# Reading a Nanobody Interface with Ribosomal Protein bS20

A lone phenylalanine stands out among the lysines and arginines of a largely helical site on bS20, a protein of the bacterial small ribosomal subunit. Here a nanobody directed at that site is changed one mutant at a time. Every structure and every effect on binding comes from computation, and none has been measured.

Target sequence: MPNIQSAKKRLRQSLVRRGRNRSAKSTIKTAIKRLQASVQAKEFDAARAQLTSLSKLLDQTASKGIIHSNKASRTKSRLSHFVKKAAAA

Starting nanobody: DVQLVESGGGSVQAGGSLRLSCAASGRTAWIQTMAWFRQAPGKEREFVVAIETDGGDTSYADSVKGRFTISVDNAKDTVYLQMNSLKPEDTAVYYCAAAIFGDLDDEDYDYWGLGTQVTVSS

Computed backbone of the complex, before any changes:
């Protein structure tokens, strides 16, 4: 009987982890879209604040193993460049 | 926002080759991943291949490895699919897809093209 309960616990935990990973990636996508909208509207103070929050989210998501650390680093660099370039124009 | 337009589809004999193109327009600088999917009549849409626009990392479905090659031309915002050694089983509508964030093995794409038909005859 203990093995049956342990298997049910492992399955439940796997399903929760899968859902959490998808939610974290979706949250990142939503934050990127919000940043894009702020840049397009030339709201650069808002864009810089959003970039700071998004950078923390990317690092947190990478530390949980949901995305690779290289993916987080490339994404942060790319987004920072877009904001800096748009603000200078 | 982002529009994807596929081209290069057509009819070919088994063993032949085709090259598909997917031209992206709009806010393409935010796209991190582009992919090809296909759907044969009466079947579910299936993953074919994806590429990260930075660095060129790729992931292929097992059924196309060694026969299909994806490439990207970032200057033209265009992705290509070179399809060699085509089989009747490759007959499908081929769709281009793009994502603003995600890994190569993700299936959640933000933008989709209308598709291009590929027909492989025996």
């Amino acid at each position: 009987m203990p093995n049956i309960q342990s298997a049910k616990k492992r399955l439940r935990q796997s399903l929760v982890r899968r859902g959490r990973n998808r939610s974290a990636k979706s949250t990142i996508k939503t934050a990127i879209k919000r940043l894009q909208a702020s840049v397009q509207a030339k709201e650069f103070d808002a864009a810089r604040a959003q970039l700071t929050s998004l950078s923390k989210l990317l690092d947190q998501t990478a530390s949980k193993g949901i995305i690779h650390s290289n993916k987080a680093s490339r994404t942060k660099s790319r987004l920072s460049h877009f904001v800096k370039k748009a603000a200078a124009a | 926002d982002v529009q994807l337009v596929e081209s290069g589809g057509g009819s070919v004999q088994a063993g032949g080759s085709l090259r598909l193109s997917c031209a992206a327009s709009g806010r393409t600088a935010w796209i991190q991943t582009m992919a090809w999917f296909r759907q044969a009549p009466g079947k579910e849409r299936e993953f074919v291949v994806a590429i990260e626009t930075d660095g060129g990392d790729t992931s292929y479905a097992d059924s196309v490895k060694g026969r299909f090659t994806i490439s990207v031309d970032n200057a033209k915002d265009t992705v290509y699919l070179q399809m060699n050694s085509l089989k009747p089983e490759d007959t499908a509508v081929y769709y281009c897809a793009a994502a603003i964030f995600g890994d190569l093995d993700d299936e959640d794409y933000d933008y989709w093209g209308l598709g291009t038909q590929v027909t492989v005859s025996s």

Residues are numbered sequentially along each chain, without an antibody numbering scheme. All mutations are in the nanobody's binding loops, CDR1 to CDR3. Each mutant is built on and compared with the best design so far, initially the starting nanobody, and its mutations carry forward only where stated.

## Mutant 1

Q: In CDR3, Ala99 grazes the target's Lys29, and Gly102 forms a backbone hydrogen bond to the target's Lys71. What does A99V + G102S do?

A: Predicted affinity is much lower, and no reliable binding pose emerges. Both mutations enlarge very small residues, so crowding or an altered loop shape is plausible, but neither can be blamed individually.

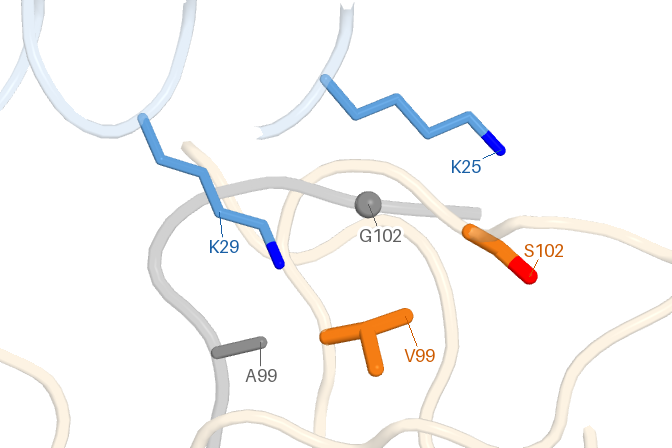
A99V + G102S near the target's Lys25 and Lys29, with old side chains gray, new ones orange and target residues blue. Dashes in these pictures mark polar contacts in a single prediction; the discussion ignores those that don't recur across predictions.

## Mutant 2

Q: CDR3's Phe101 lies against the target's Lys25, Ile28, Ile32, Leu58, Ile67, Lys71 and Thr75, with Gly102 next in the loop. How does F101G + G102N fare?

A: The pair gives far lower predicted affinity and an uncertain pose. Removing the ring probably leaves a hydrophobic patch uncovered, though replacing Gly102 may also matter.

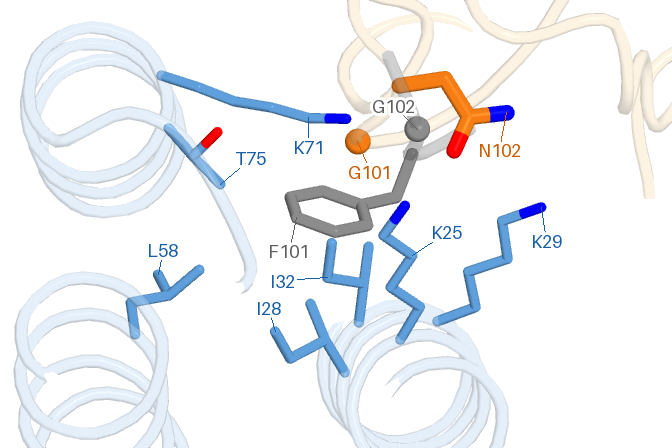
F101G + G102N with target residues including Ile28, Ile32, Leu58 and Lys71.

## Mutant 3

Q: Ile31 in CDR1 brushes the target's Arg78, with which Asp54 in CDR2 forms a salt bridge. What follows from I31V + D54E?

A: Predicted affinity is about the same. Glu54 keeps the salt bridge and Val31 makes a backbone hydrogen bond to Arg78, while the nanobody's Ala29 loses touch with the target's Phe82. Both substitutions preserve the side chain's character, which may explain the even result.

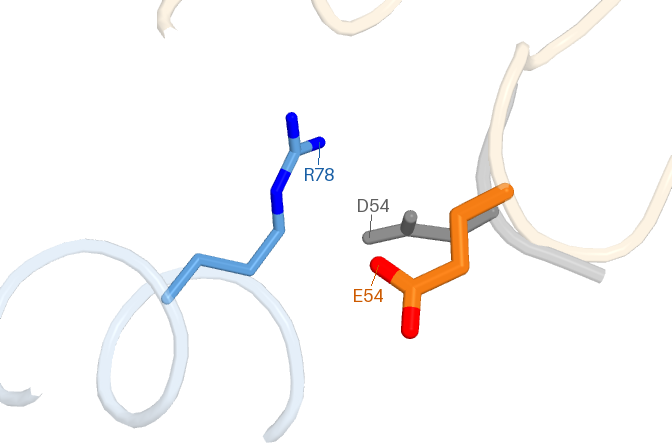
D54E beside the target's Arg78.

## Mutant 4

Q: Trp30 in CDR1 rests on the target's Ile32, Leu35, Gln36, Leu79 and Phe82. What is the effect of W30E?

A: This mutant has lower predicted affinity, and its placement cannot be trusted. Although the target is rich in positive charge, this patch is mostly nonpolar, so a carboxylate is probably a poor substitute for a ring.

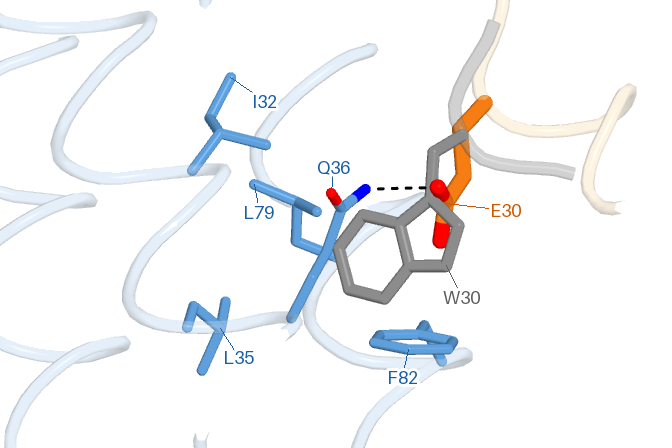
W30E among the target's Ile32, Leu35, Gln36, Leu79 and Phe82.

## Mutant 5

Q: In CDR3, Ile100 contacts the target's Lys29, Ile32 and Lys33, while Asp108 holds Lys29 by a salt bridge and a backbone hydrogen bond. What happens with I100Y + D108F?

A: Predicted affinity drops, and the model finds no convincing pose. Added bulk and the lost negative charge are both possible causes.

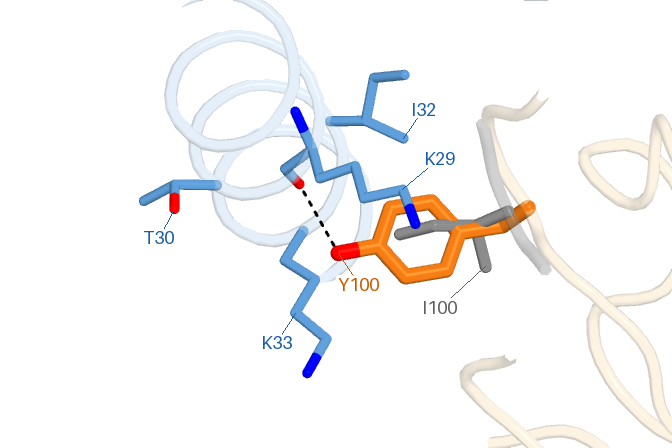
I100Y near the target's Lys29, Thr30, Ile32 and Lys33.

## Mutant 6

Q: In CDR1, Arg27 touches the target's Gln36 and hydrogen-bonds to its Gln40, and Ala29 meets its Phe82. Phe101 covers the patch around the target's Ile28. What does R27Q + A29M + F101W do?

A: Predicted affinity is higher, making this the best design so far. Gln27 packs and hydrogen-bonds with Gln40, while Met29 keeps Phe82 and adds a backbone hydrogen bond to the target's Arg78. Trp101 gives up the target's Leu58 but hydrogen-bonds to its Thr75, a bond the nanobody's Gln32 loses. Trp30 trades the target's Ile32 for Val39, and Asp106 loses its salt bridge to the target's Lys25.

Removing an arginine near a basic surface could help, as could the larger side chains, but the credit cannot be divided.

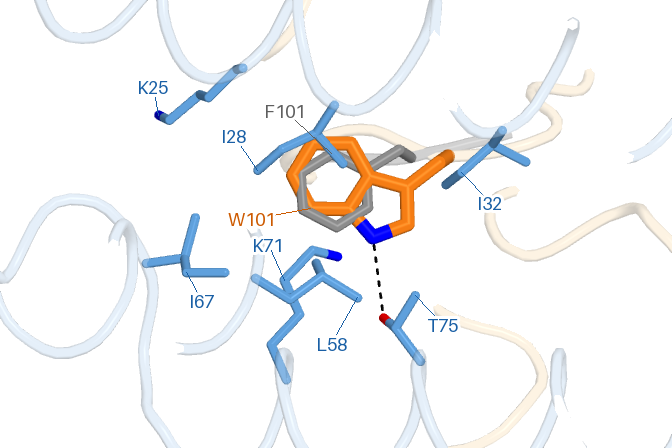
F101W with target residues including Ile28, Ile32, Leu58 and Thr75.

## Mutant 7

Q: Ile100 now lies against the target's Ile32 and Lys33. How does I100L compare?

A: There is little change in predicted affinity. Leu100 keeps Lys33 and exchanges Ile32 for the target's Gln36, suggesting that either aliphatic shape suits this spot.

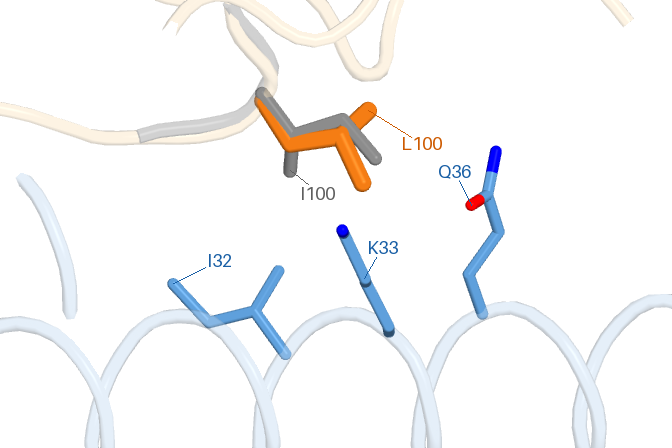
I100L beside the target's Ile32, Lys33 and Gln36.

## Mutant 8

Q: The nanobody's Gln27, Gly102 and Asp108 make polar contacts with the target's Gln40, Lys71 and Lys29, respectively. What comes of Q27L + G102D + D108Y?

A: Together they lower predicted affinity. Both backbone hydrogen bonds survive, but Leu27 only packs against Gln40, Tyr108 cannot form a salt bridge, and Asp102 gains none. The lost polar contacts may be responsible, as may the lost flexibility of glycine.

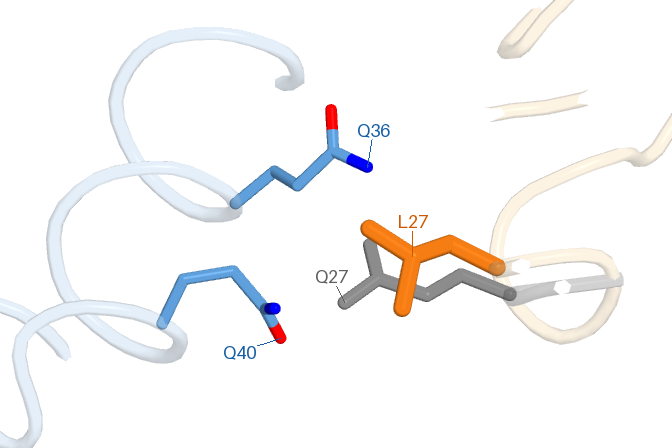
Q27L near the target's Gln36 and Gln40.

## Mutant 9

Q: Trp30 now touches the target's Gln36, Val39, Leu79 and Phe82, and Ala99 hardly reaches the target's Lys29. What does W30F + A99D do?

A: Predicted affinity is far lower. Phe30 swaps Val39 for the target's Ile32. New salt bridges link the nanobody's Asp99, Asp103 and Glu107 to Lys29, Lys71 and Arg22, respectively. Losses include the nanobody's Glu52 bridge to Lys71 and its Ile31 backbone bond to Arg78. These exchanges do not explain so large a fall.

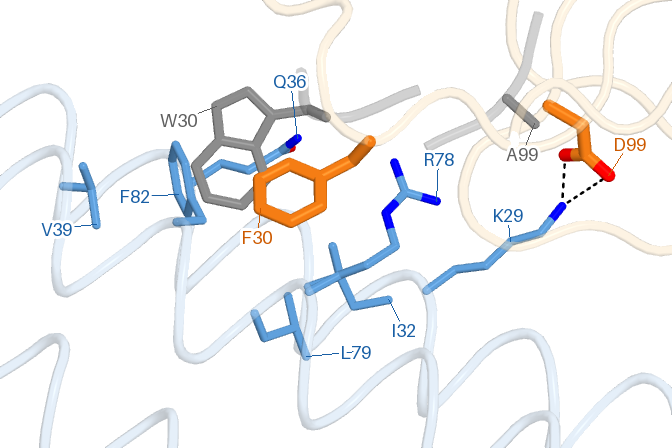
W30F + A99D with target residues including Lys29, Ile32, Leu79 and Phe82.

## Mutant 10

Q: Met29 touches the target's Phe82 and bonds through its backbone to the target's Arg78, while Asp57 in CDR2 skims the target's Arg74. What is the result of M29V + D57S?

A: Predicted affinity holds roughly level. Val29 preserves both interactions, and Ser57 has no lasting contact with the target. Apparently neither methionine's length nor the peripheral charge is essential.

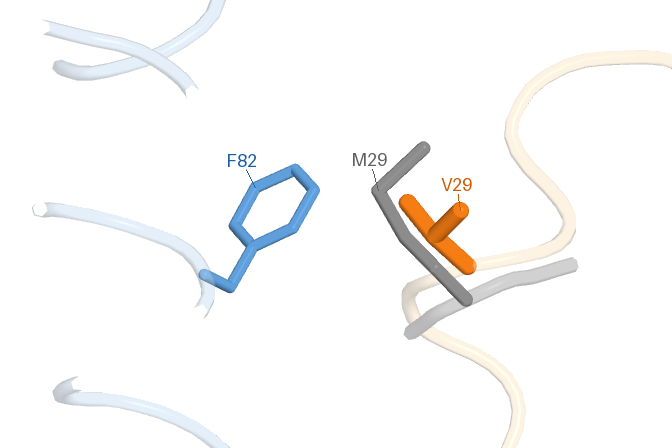
M29V beside the target's Phe82.

## Mutant 11

Q: Met29 engages the target's Arg78 and Phe82, and Asp108 pairs with the target's Lys29. How does M29L + D108E fare?

A: The result is lower predicted affinity. Leu29 leaves Phe82 and only grazes Arg78, while Glu108 keeps the backbone bond but loses the salt bridge. The nanobody's Gln27 also lets go of the target's Gln40, although Asp106 regains the target's Lys25. Shape seems to matter even when charge and hydrophobicity are conserved.

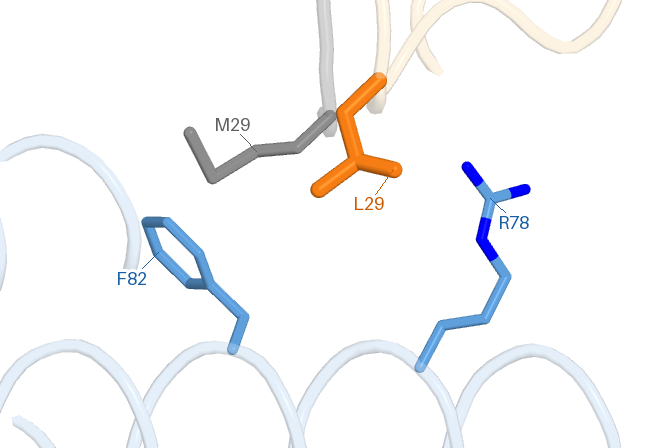
M29L near the target's Arg78 and Phe82.

## Mutant 12

Q: Trp101 covers the patch around the target's Ile28 and Ile32. Asp108 forms a salt bridge with the target's Lys29, and Asp110, also in CDR3, with both Lys29 and Lys33. What does W101S + D108Y + D110R do?

A: Predicted affinity falls steeply, with no dependable pose. The mutant removes a ring and two acids and adds a positive charge where lysines were paired, any of which could hurt.

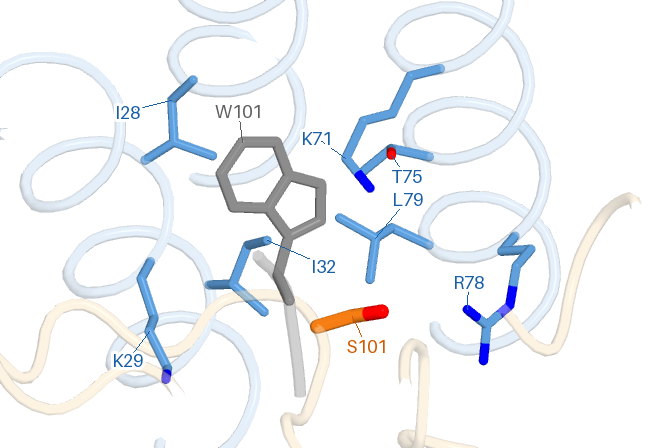
W101S, laid onto the earlier design's pose, with target residues including Ile28, Ile32, Lys71 and Thr75.

## Mutant 13

Q: Trp30 still rests on the target's Gln36, Val39, Leu79 and Phe82. What does W30F do alone?

A: Predicted affinity is lower. Phe30 loses Val39 and touches the target's Arg78, while the nanobody's Met29 and Ile31 lose their backbone bonds to that arginine. Trp101 gains the target's Leu58, but in this setting the smaller ring seems to seat CDR1 less well. Mutant 9 falls further, suggesting that A99D adds a cost despite its salt bridge.

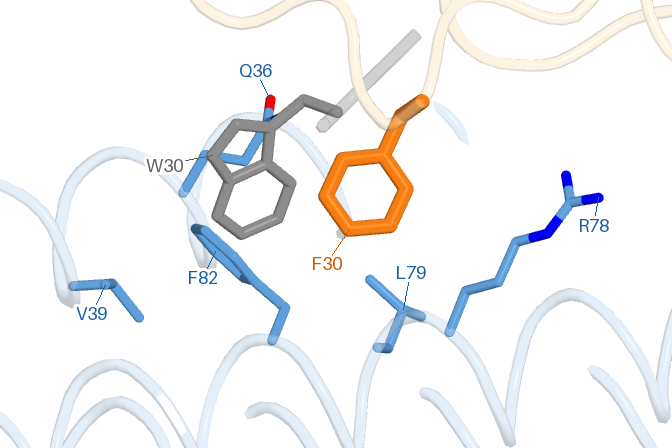
W30F among the target's Gln36, Val39, Arg78, Leu79 and Phe82.

## Mutant 14

Q: Gln32 in CDR1 hydrogen-bonds to the target's Lys71. Trp101 packs on the target's Lys25, Ile28, Ile32, Ile67, Lys71 and Thr75, and hydrogen-bonds to Thr75. What follows from Q32Y + W101F?

A: Higher predicted affinity makes this the best design so far. Tyr32 lies along Lys71 and takes over the bond to Thr75. Phe101 leaves Lys25, reaches the target's Leu58 and bonds to Lys71 through its backbone. The nanobody's Asp103 gains a salt bridge to Lys71, Trp30 shifts from the target's Val39 to Ile32 and Arg78, and Gln27 loses the target's Gln40.

The two rings may share the polar and nonpolar work well, though neither mutation is tested alone.

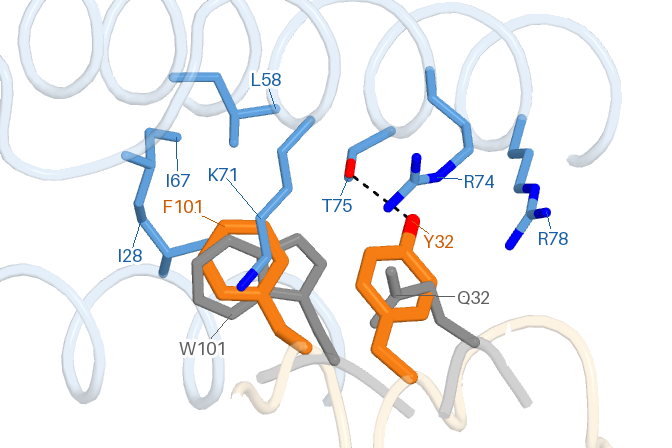
Q32Y + W101F with target residues including Ile28, Leu58, Lys71 and Thr75.

## Mutant 15

Q: With Tyr32 and Phe101 in the nanobody, Trp30 contacts the target's Ile32, Gln36, Arg78, Leu79 and Phe82. What does W30F do here?

A: Predicted affinity is higher, and this becomes the best design so far. Phe30 keeps all those contacts except Gln36, and the nanobody's Asp110 now also packs against the target's Lys33. The same mutation lowers predicted affinity in mutant 13, so the preferred ring depends on positions 32 and 101, singly or together. They may position CDR1 so that phenylalanine fits better, but the contacts do not settle this.

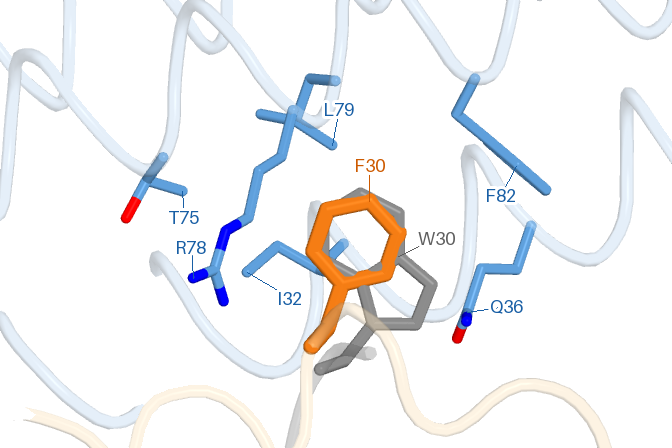
W30F with target residues including Ile32, Arg78, Leu79 and Phe82.

## Mutant 16

Q: Glu107 in CDR3 forms salt bridges with the target's Arg18 and Arg22 and packs against Arg22. What is the effect of E107I?

A: Predicted affinity is essentially unchanged, although Ile107 only brushes Arg22. The lost bridges may be exposed to water, where charge pairs often contribute little.

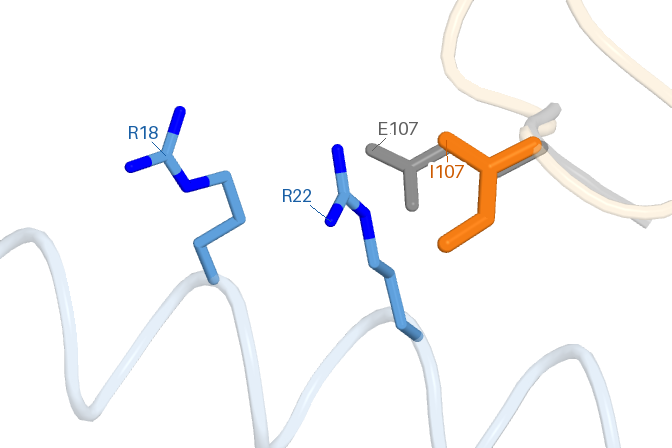
E107I near the target's Arg18 and Arg22.

## The best design

Mutant 15 is the best overall, with a confidently modelled interface and far higher predicted affinity than the starting nanobody. It carries R27Q + A29M + W30F + Q32Y, and position 101 is back to phenylalanine.

Final nanobody: DVQLVESGGGSVQAGGSLRLSCAASGQTMFIYTMAWFRQAPGKEREFVVAIETDGGDTSYADSVKGRFTISVDNAKDTVYLQMNSLKPEDTAVYYCAAAIFGDLDDEDYDYWGLGTQVTVSS

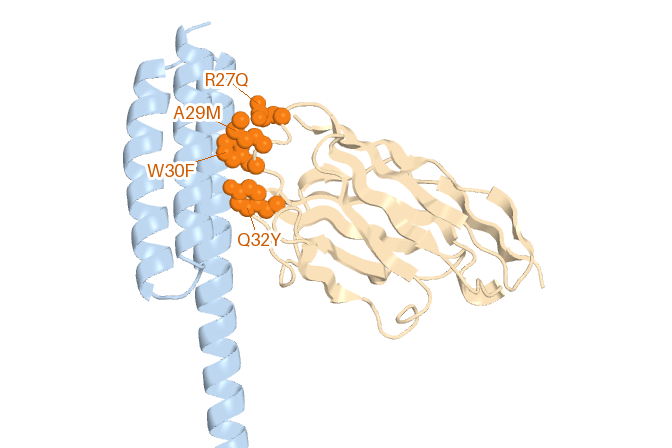
The whole final complex, with the target pale blue, the nanobody pale orange and side chains that differ from the start as orange spheres.

## What this target wants

The predictions favor aromatic rings at nanobody positions 30 and 101. Phe101 covers the target's Ile28, Ile32, Leu58 and Ile67, while Phe30 covers Ile32, Arg78, Leu79 and Phe82. Tyr32 complements them by packing on the target's Lys71 and hydrogen-bonding to its Thr75. Phenylalanine beats tryptophan at 30 only in the design carrying Tyr32 and Phe101.

Around these rings, the models accept methionine or valine at nanobody position 29 and isoleucine or leucine at 100. They favor keeping Ala99, Gly102 and Asp108, although these are only ever replaced alongside other mutations. The nanobody's Asp54, Asp103 and Asp110 supply negative charge opposite the target's Arg74, Lys25, Lys71, Lys29 and Lys33, whereas Glu107 appears dispensable.

The predictions argue against an acid at position 30 or 99 and against combinations that strip the ring from 101 or reverse the charge at 110. On this basic target, an extra salt bridge is no guarantee of higher predicted affinity.